# Mutating a minibinder against thymidylate kinase

The surface of thymidylate kinase covered by this binder was built from several strands, their neighbouring loops and a short helical stretch. It offered aromatic and aliphatic side chains, interspersed with lysines, glutamates and small polar residues. The binder was a helical protein of 70 residues.

Target sequence: MKYLIKPYKGINDFIFGSSIESIQKKYNVSFKTVQKKEITKLYSEDLSFTFENNQLMEISVIENNGVELCFDGYSLFQDNNIIQELQKTYPGIIKYGFYIFDSIGISFSGFEEKEGQRTITVYCPHYWDAVIK

Starting binder sequence: MTQEQINKIAKKFVNHFSKDAKSFKDMDLDTVEFPLDRYVERAEEEDYEKIFKQVIIKFGEKHGGAPPNQ

Predicted starting complex, target first:
């Protein structure tokens, strides 16, 4: 499945600010739903969606077979040394084990290790300010 | 999740978090929850609570001191 990041706007047709119902209609798959306080998460095989007050705030993409996540001509899971390549253009920081490019709203997890789950999170403006500040 | 997986995740998180916090005085529970929640994608609430508990235990083992109220 091919996904295109639109920085600060969303991935493909999944747009930040969208309601839970809107996302469920656009992405007709079985979801696992988790609710913690005012936050709702929908989990599918490739994607997870995080909502606050019924508004989409971030989308996480899991490195699964056949998943391609594209940004600015890069294939973020397939290209070698992708974090180093992005650092040539975008300022990045490291916090709590995440590589964060706040200017484009993209955070990388698990890319420093040979094993384990690699995940890329795309988020709307200011949503990660508590981590970045 | 297995207990082995829970412990591995908690240890990994504490190692990264310890770069910014050296004691429970440097730790705010809200400061831990946001990044931990994104670290343990797809965890059931029960597994998240187990991982969070192991994070506190392992952090205390590494740095000493008393954790904040639970």
């Amino acid at each position: 499945m091919k996904y295109l990041i639109k920085p600060y706007k969303g991935i493909n047709d999944f747009i930040f600010g969208s309601s839970i119902e809107s996302i469920q209609k656009k992405y007709n798959v079985s979801f696992k739903t988790v609710q913690k306080k005012e936050i709702t998460k929908l989990y599918s095989e490739d994607l997870s969606f995080t909502f606050e007050n019924n508004q989409l705030m971030e989308i996480s993409v899991i490195e699964n077979n056949g998943v391609e996540l594209c940004f600015d001509g890069y294939s973020l899971f397939q290209d070698n040394n992708i974090i180093q390549e992005l650092q040539k253009t975008y300022p990045g920081i490291i916090k709590y084990g995440f590589y964060i490019f706040d200017s484009i709203g993209i955070s990388f997890s698990g890319f420093e290790e040979k094993e384990g789950q690699r995940t890329i999170t795309v988020y709307c403006p200011h949503y990660w300010d508590a981590v970045i500040k | 999740m297995t207990q082995e997986q829970i412990n591995k995740i908690a240890k990994k998180f504490v190692n990264h978090f310890s770069k910014d916090a050296k004691s429970f005085k440097d730790m705010d529970l809200d400061t831990v929850e946001f990044p931990l929640d994104r670290y343990v994608e797809r965890a059931e609430e029960e597994d998240y609570e187990k991982i969070f508990k192991q994070v506190i235990i392992k952090f205390g083992e590494k740095h000493g001191g008393a954790p904040p109220n639970q």

All structures and binding effects described here were computed, and none was measured.

At the start, the binder's first helix lay against target Y96, G97 and E113, its second helix reached target F98, W128 and V131, and the following loop met target Y43. Each variant was made from, and compared with, the best design so far, called the template. Residues belong to the binder unless marked as the target's.

## K8G + K12E

Once K8G + K12E was introduced, predicted binding became neither tighter nor weaker. In helix 1, position 8 had no steady target contact as lysine or glycine. Reversing the charge at position 12 removed a salt bridge to target E113, and E33 lost its bridge to target K37. Neither bridge seemed essential, and the starting design remained the template.

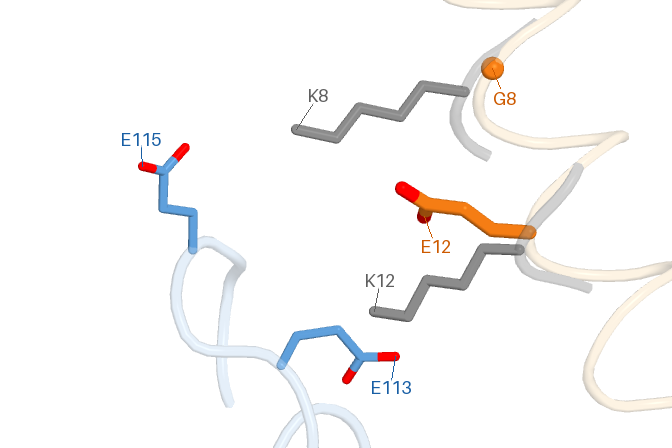
K12E and K8G beside target E113 and E115, with old side chains gray, new ones orange and target residues blue. These views use one predicted model apiece and draw its polar contacts as dashes; the text counts only contacts that most of the models share.

## A21I + R42F

What A21I + R42F produced was tighter predicted binding. Both positions lay in loops. I21 reached target Y96, where alanine had made no steady contact. F42 kept arginine's packing against target Y43 but gave up a hydrogen bond to the backbone of target S44. Either hydrophobic side chain could have helped by covering a tyrosine, and both were carried forward.

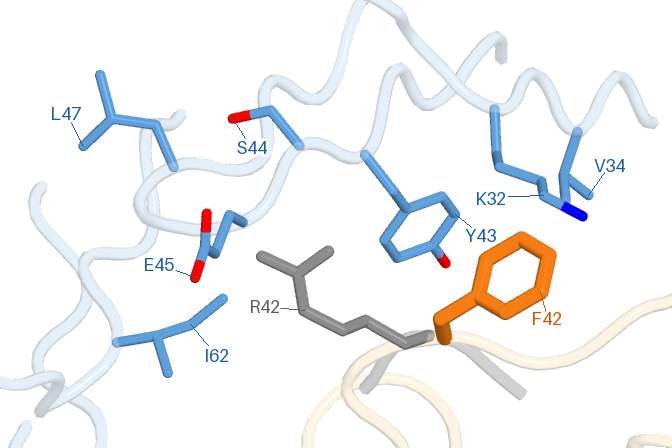
R42F among target residues including Y43, S44, L47 and I62.

## I21T + F34Y

Grafting I21T + F34Y onto the template greatly loosened its predicted grip. I21 had rested on target Y96, and F34, in helix 2, on target Y127, W128 and V131. Both mutations brought a hydroxyl to a largely nonpolar contact, a possible cost, but the variant could not be placed reliably on the target. It was set aside.

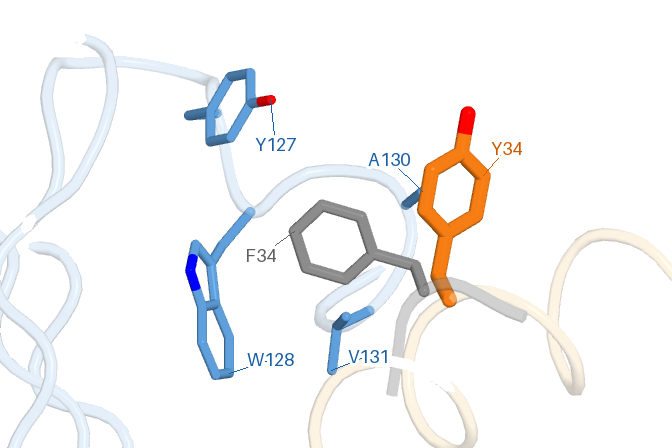
F34Y with target Y127, W128, A130 and V131.

## F34L

With F34L, predicted binding went sharply down. No dependable bound structure emerged, so leucine's contacts were unknown. This single mutation showed that hydrophobicity alone was insufficient at position 34, and suggested that target Y127, W128 and V131 suited the broad phenyl ring. F34 stayed.

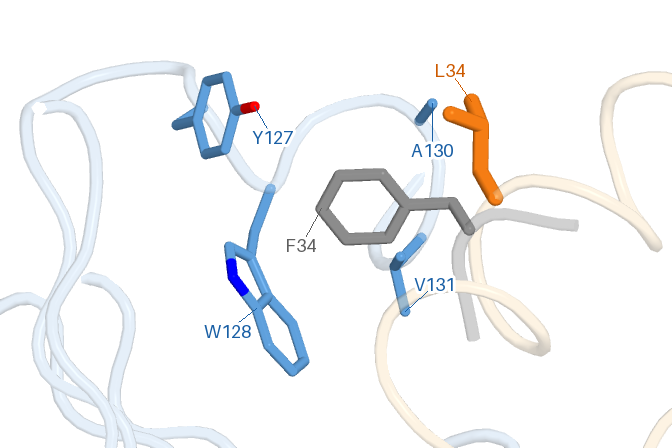
F34L beside target Y127, W128, A130 and V131.

## F34M + P35K

Once F34M + P35K was introduced, the design became a far weaker predicted binder. Flexible methionine replaced the ring at position 34, and a charge replaced the helix 2 proline that had touched target Y96. The binding geometry was too uncertain to reveal new contacts, and neither mutation was kept.

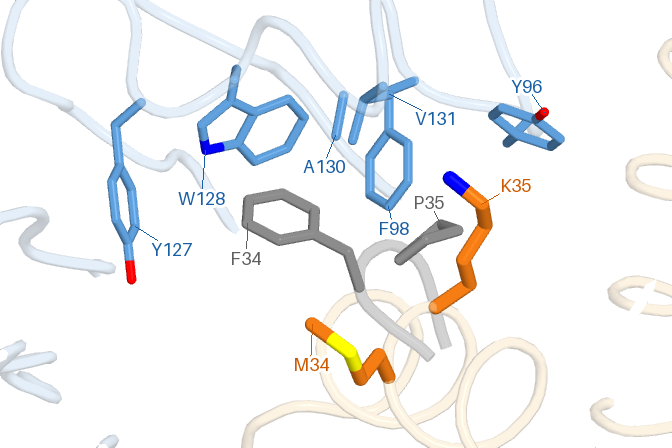
P35K and F34M with target Y96, F98, Y127, W128 and V131.

## F17A + P35R

What F17A + P35R produced was much weaker computed binding. F17, in helix 1, and P35 had both leaned on target Y96. Shrinking one and charging the other may have stripped that tyrosine of its nonpolar partners, although no trustworthy arrangement of the complex was available to confirm this. The template was unchanged.

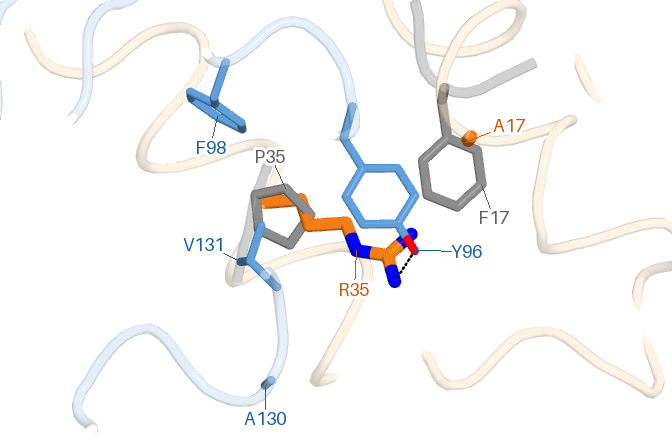
P35R and F17A near target Y96, F98, A130 and V131.

## K12R + P35A

Grafting K12R + P35A onto the template improved its modelled grip. R12 preserved the salt bridge to target E113 and added a hydrogen bond to the backbone of target E115. A35 still touched target Y96, now joined by T31. Arginine offers more hydrogen bond donors than lysine, and alanine generally suits a helix better than proline, so either could have contributed. Both entered the template.

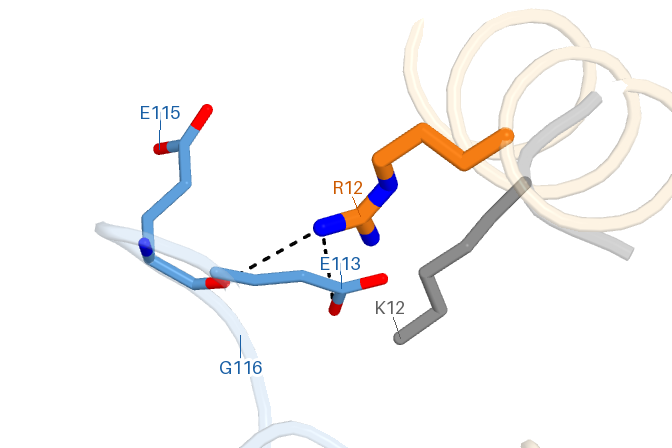
K12R with target E113, E115 and G116.

## F34W + R38M

What happened to predicted binding with F34W + R38M was that it fell steeply. W34 still met target W128 and V131 but traded target Y127 for F98. One helical turn along, M38 retained arginine's packing on target F98 and W128 without its salt bridge to target E58. The larger ring, the missing charge or both may have been responsible, and the pair was dropped.

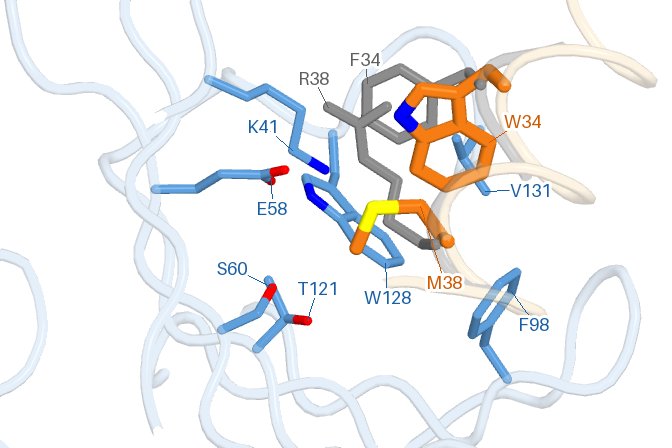
R38M and F34W among target E58, F98, T121, W128 and V131.

## H16I

Once H16I was introduced, the design became a weaker binder in the prediction. In helix 1, H16 had lain against target G97 and hydrogen bonded to target E113. Isoleucine touched target Y96 instead, while A35 lost its contact there. Nonpolar packing apparently could not replace the histidine's interactions, so H16 was retained.

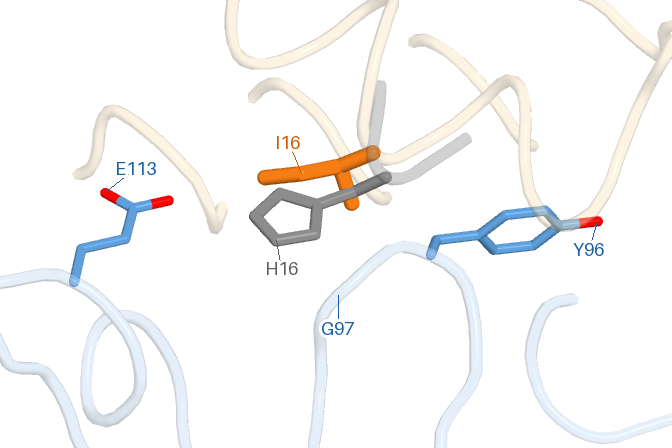
H16I beside target Y96, G97 and E113.

## A35L + E41A

What A35L + E41A produced was essentially unaltered predicted binding. L35 extended beyond target Y96 to target F98 and V131. In the loop, A41 gave up glutamate's salt bridge to target K41 and hydrogen bond to target S48, and only grazed the surface. A gain may have offset a loss, or both may have mattered little. Neither mutation was adopted.

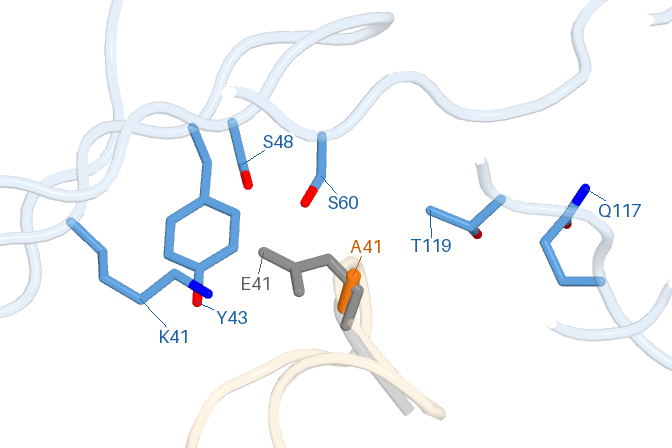
E41A with target K41, Y43, S48, S60 and T119.

## H16V + F34I

Grafting H16V + F34I onto the template severely loosened its computed grip. V16 touched target G97 and E113 but lacked histidine's hydrogen bond. I34 merely brushed target A130 and V131, abandoning target Y127 and W128, and E41 also lost polar contacts. These shorter, branched side chains probably fitted less well than the rings, and both were discarded.

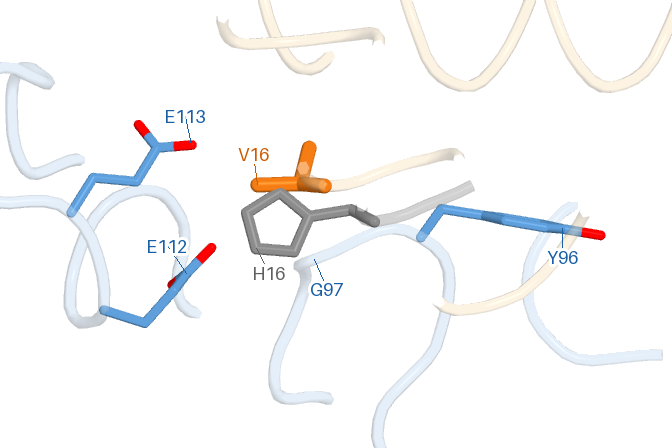
H16V near target Y96, G97, E112 and E113.

## H16E

With H16E, expected binding went down. Glutamate stayed against target G97 but lost the hydrogen bond to target E113, and A35 again left target Y96. A carboxylate cannot donate that bond and may be repelled by the acidic loop. Together with H16I, this pointed to a useful donor role for histidine, which remained in the template.

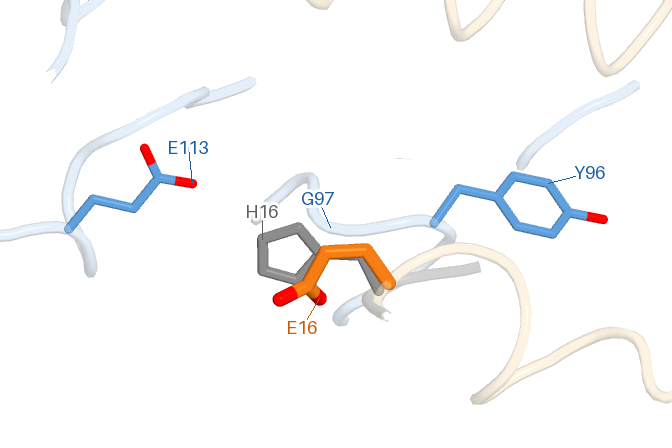
H16E with target Y96, G97 and E113.

## H16K + R38K

Once H16K + R38K was introduced, predicted binding became far weaker. The contacts did not explain this: K16 formed salt bridges to target E112 and E113, and K38 kept arginine's bridge to target E58 and its packing on target F98 and W128. Plausible charge pairs were thus no guarantee of a better design, and the template stood.

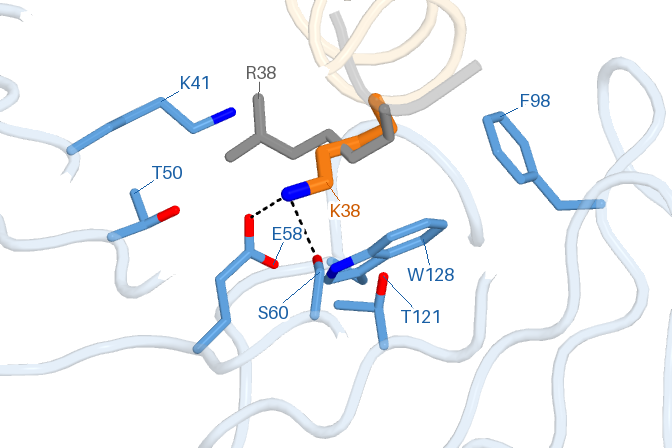
R38K among target K41, E58, F98 and W128.

## E44P

What E44P produced was about the same modelled binding. The loop glutamate had formed a salt bridge with target K32, which proline scarcely reached. Salt bridges exposed to water often contribute little, and that may have applied here. E44 was left in place.

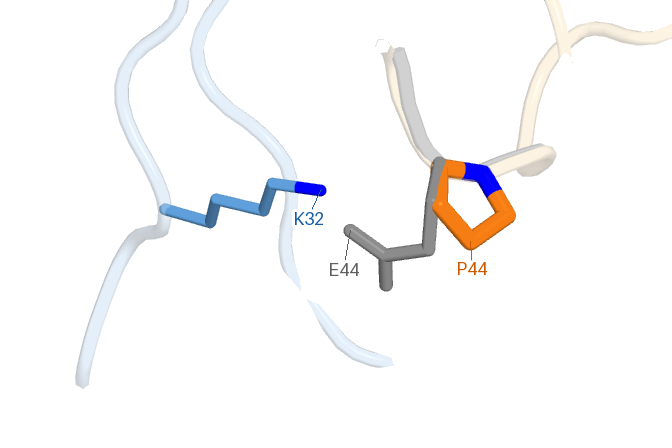
E44P beside target K32.

## Y48K

Grafting Y48K onto the template strengthened its predicted grip. In helix 3, tyrosine had made no lasting target contact, whereas lysine hydrogen bonded to target Y43. E41 gained a hydrogen bond to the same residue, and F42 gained packing on target S48. These additions apparently outweighed bringing K48 close to the like charge of target K41, and the mutation was carried forward.

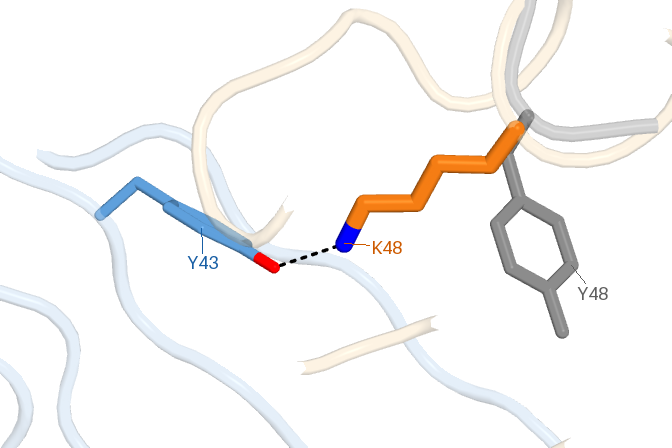
Y48K with target Y43.

## R12I + F34Y

What happened to computed binding with R12I + F34Y was that it dropped sharply. I12 touched target E113 without a salt bridge. Y34 hydrogen bonded to the backbone of target Y127 but no longer packed against target Y127 or W128. Because losing the bridge at position 12 had been tolerated earlier, tyrosine was the likelier cause, though it was not tested alone. Neither was kept.

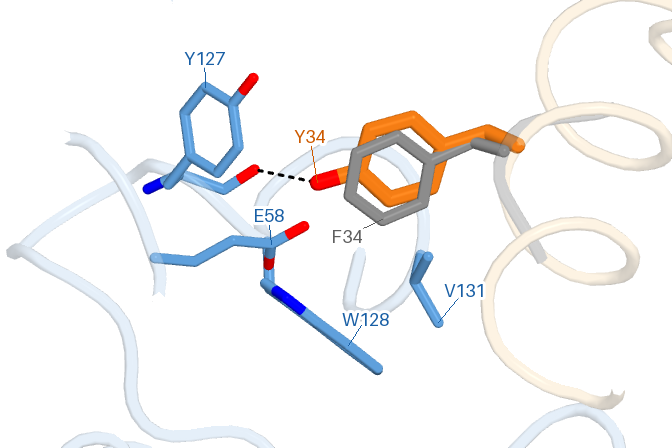
F34Y near target E58, Y127, W128 and V131.

## R38I + F42S

Once R38I + F42S was introduced, the design became a weaker predicted binder. I38 kept contact with target F98 and W128 but lost the bridge to target E58. S42 exchanged broad packing, including target Y43, L47 and I62, for hydrogen bonding to target Q117. The new polar contacts seemingly failed to repay these losses, and the template was retained.

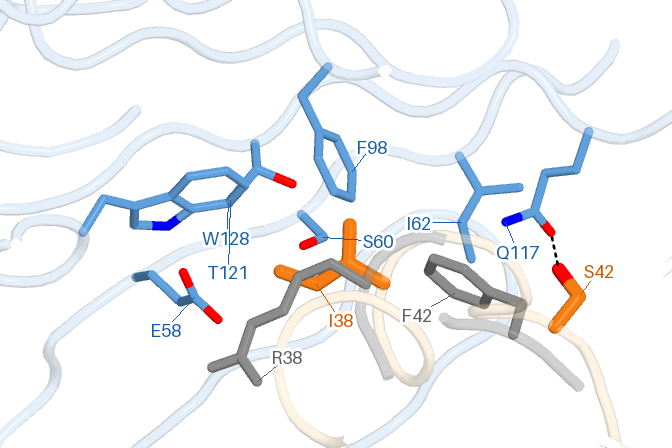
R38I and F42S with target E58, I62, F98, Q117 and W128.

## A35Y + R38Y

What A35Y + R38Y produced was far weaker predicted binding. Y35 rested on target Y96 and V131, where alanine had by now made only glancing contact with the surface. Y38 replaced the salt bridge to target E58 with a hydrogen bond. H16 and D20 both lost hydrogen bonds, suggesting that the bulky rings shifted helix 1. Both mutations were rejected.

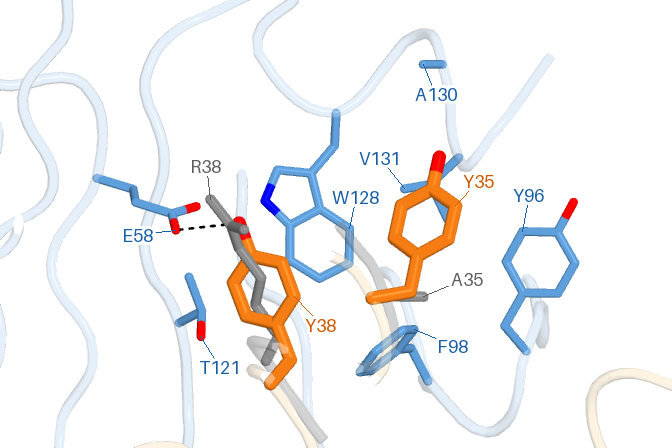
R38Y and A35Y among target E58, Y96, F98, W128 and V131.

## F17L + E45A

Grafting F17L + E45A onto the template improved its expected grip. L17 maintained the packing on target Y96. In helix 3, A45 gave up glutamate's contact with target V34 and its salt bridge to target K36, which paired with E33 instead. A35 regained target Y96, while T31 moved from there to target A130. The binder may have settled more comfortably, but neither mutation could be credited alone. Both were kept.

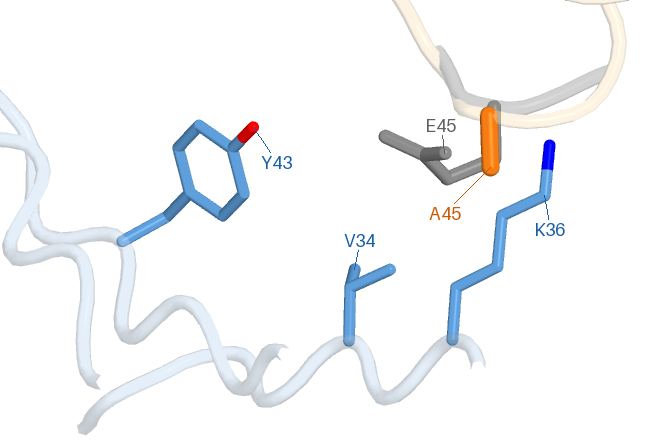
E45A beside target V34, K36 and Y43.

## The final design

The best design combined K12R + F17L + A21I + P35A + R42F + E45A + Y48K. Its predicted binding was far better than that of the start, and its interface was modelled with confidence.

Final binder sequence: MTQEQINKIAKRFVNHLSKDIKSFKDMDLDTVEFALDRYVEFAEAEDKEKIFKQVIIKFGEKHGGAPPNQ

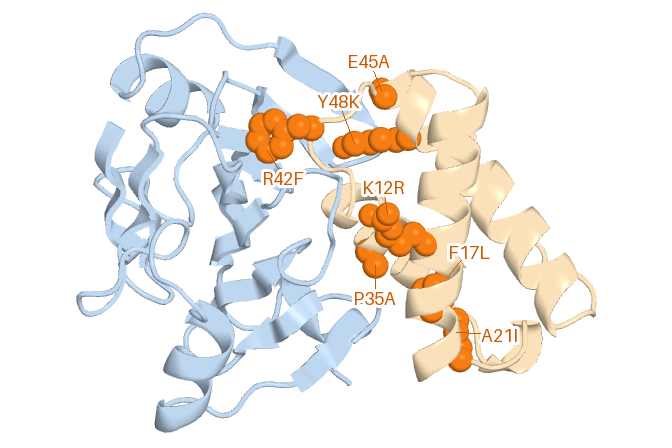
The whole final complex, with the target pale blue, the binder pale orange and side chains that differ from the start as orange spheres.

## What this target wanted from a binder

The predictions most clearly favored phenylalanine at position 34, against target Y127, W128 and V131, and histidine at position 16, against target G97 and E113. Single mutations supported both choices, and every variant that replaced either residue fared worse.

Paired mutations gave less direct support to arginine at position 38, which combined a salt bridge to target E58 with packing on target F98 and W128, and to phenylalanine at position 42, spread across target Y43, L47 and I62. Around target Y96, the predictions favored nonpolar partners, with leucine at position 17 and alanine at position 35 in the best design. Lysine at position 48 helped on its own, probably by reinforcing hydrogen bonding around target Y43. Arginine at position 12 suited the acidic loop, although the salt bridges from positions 12, 41, 44 and 45 could each be lost in some variant without a net predicted penalty.

The predictions argued against replacing F34 or H16, even with similar residues, and against giving up R38. More tentatively, they disfavored lysine, arginine or tyrosine at position 35, and very small side chains at positions 17 and 42.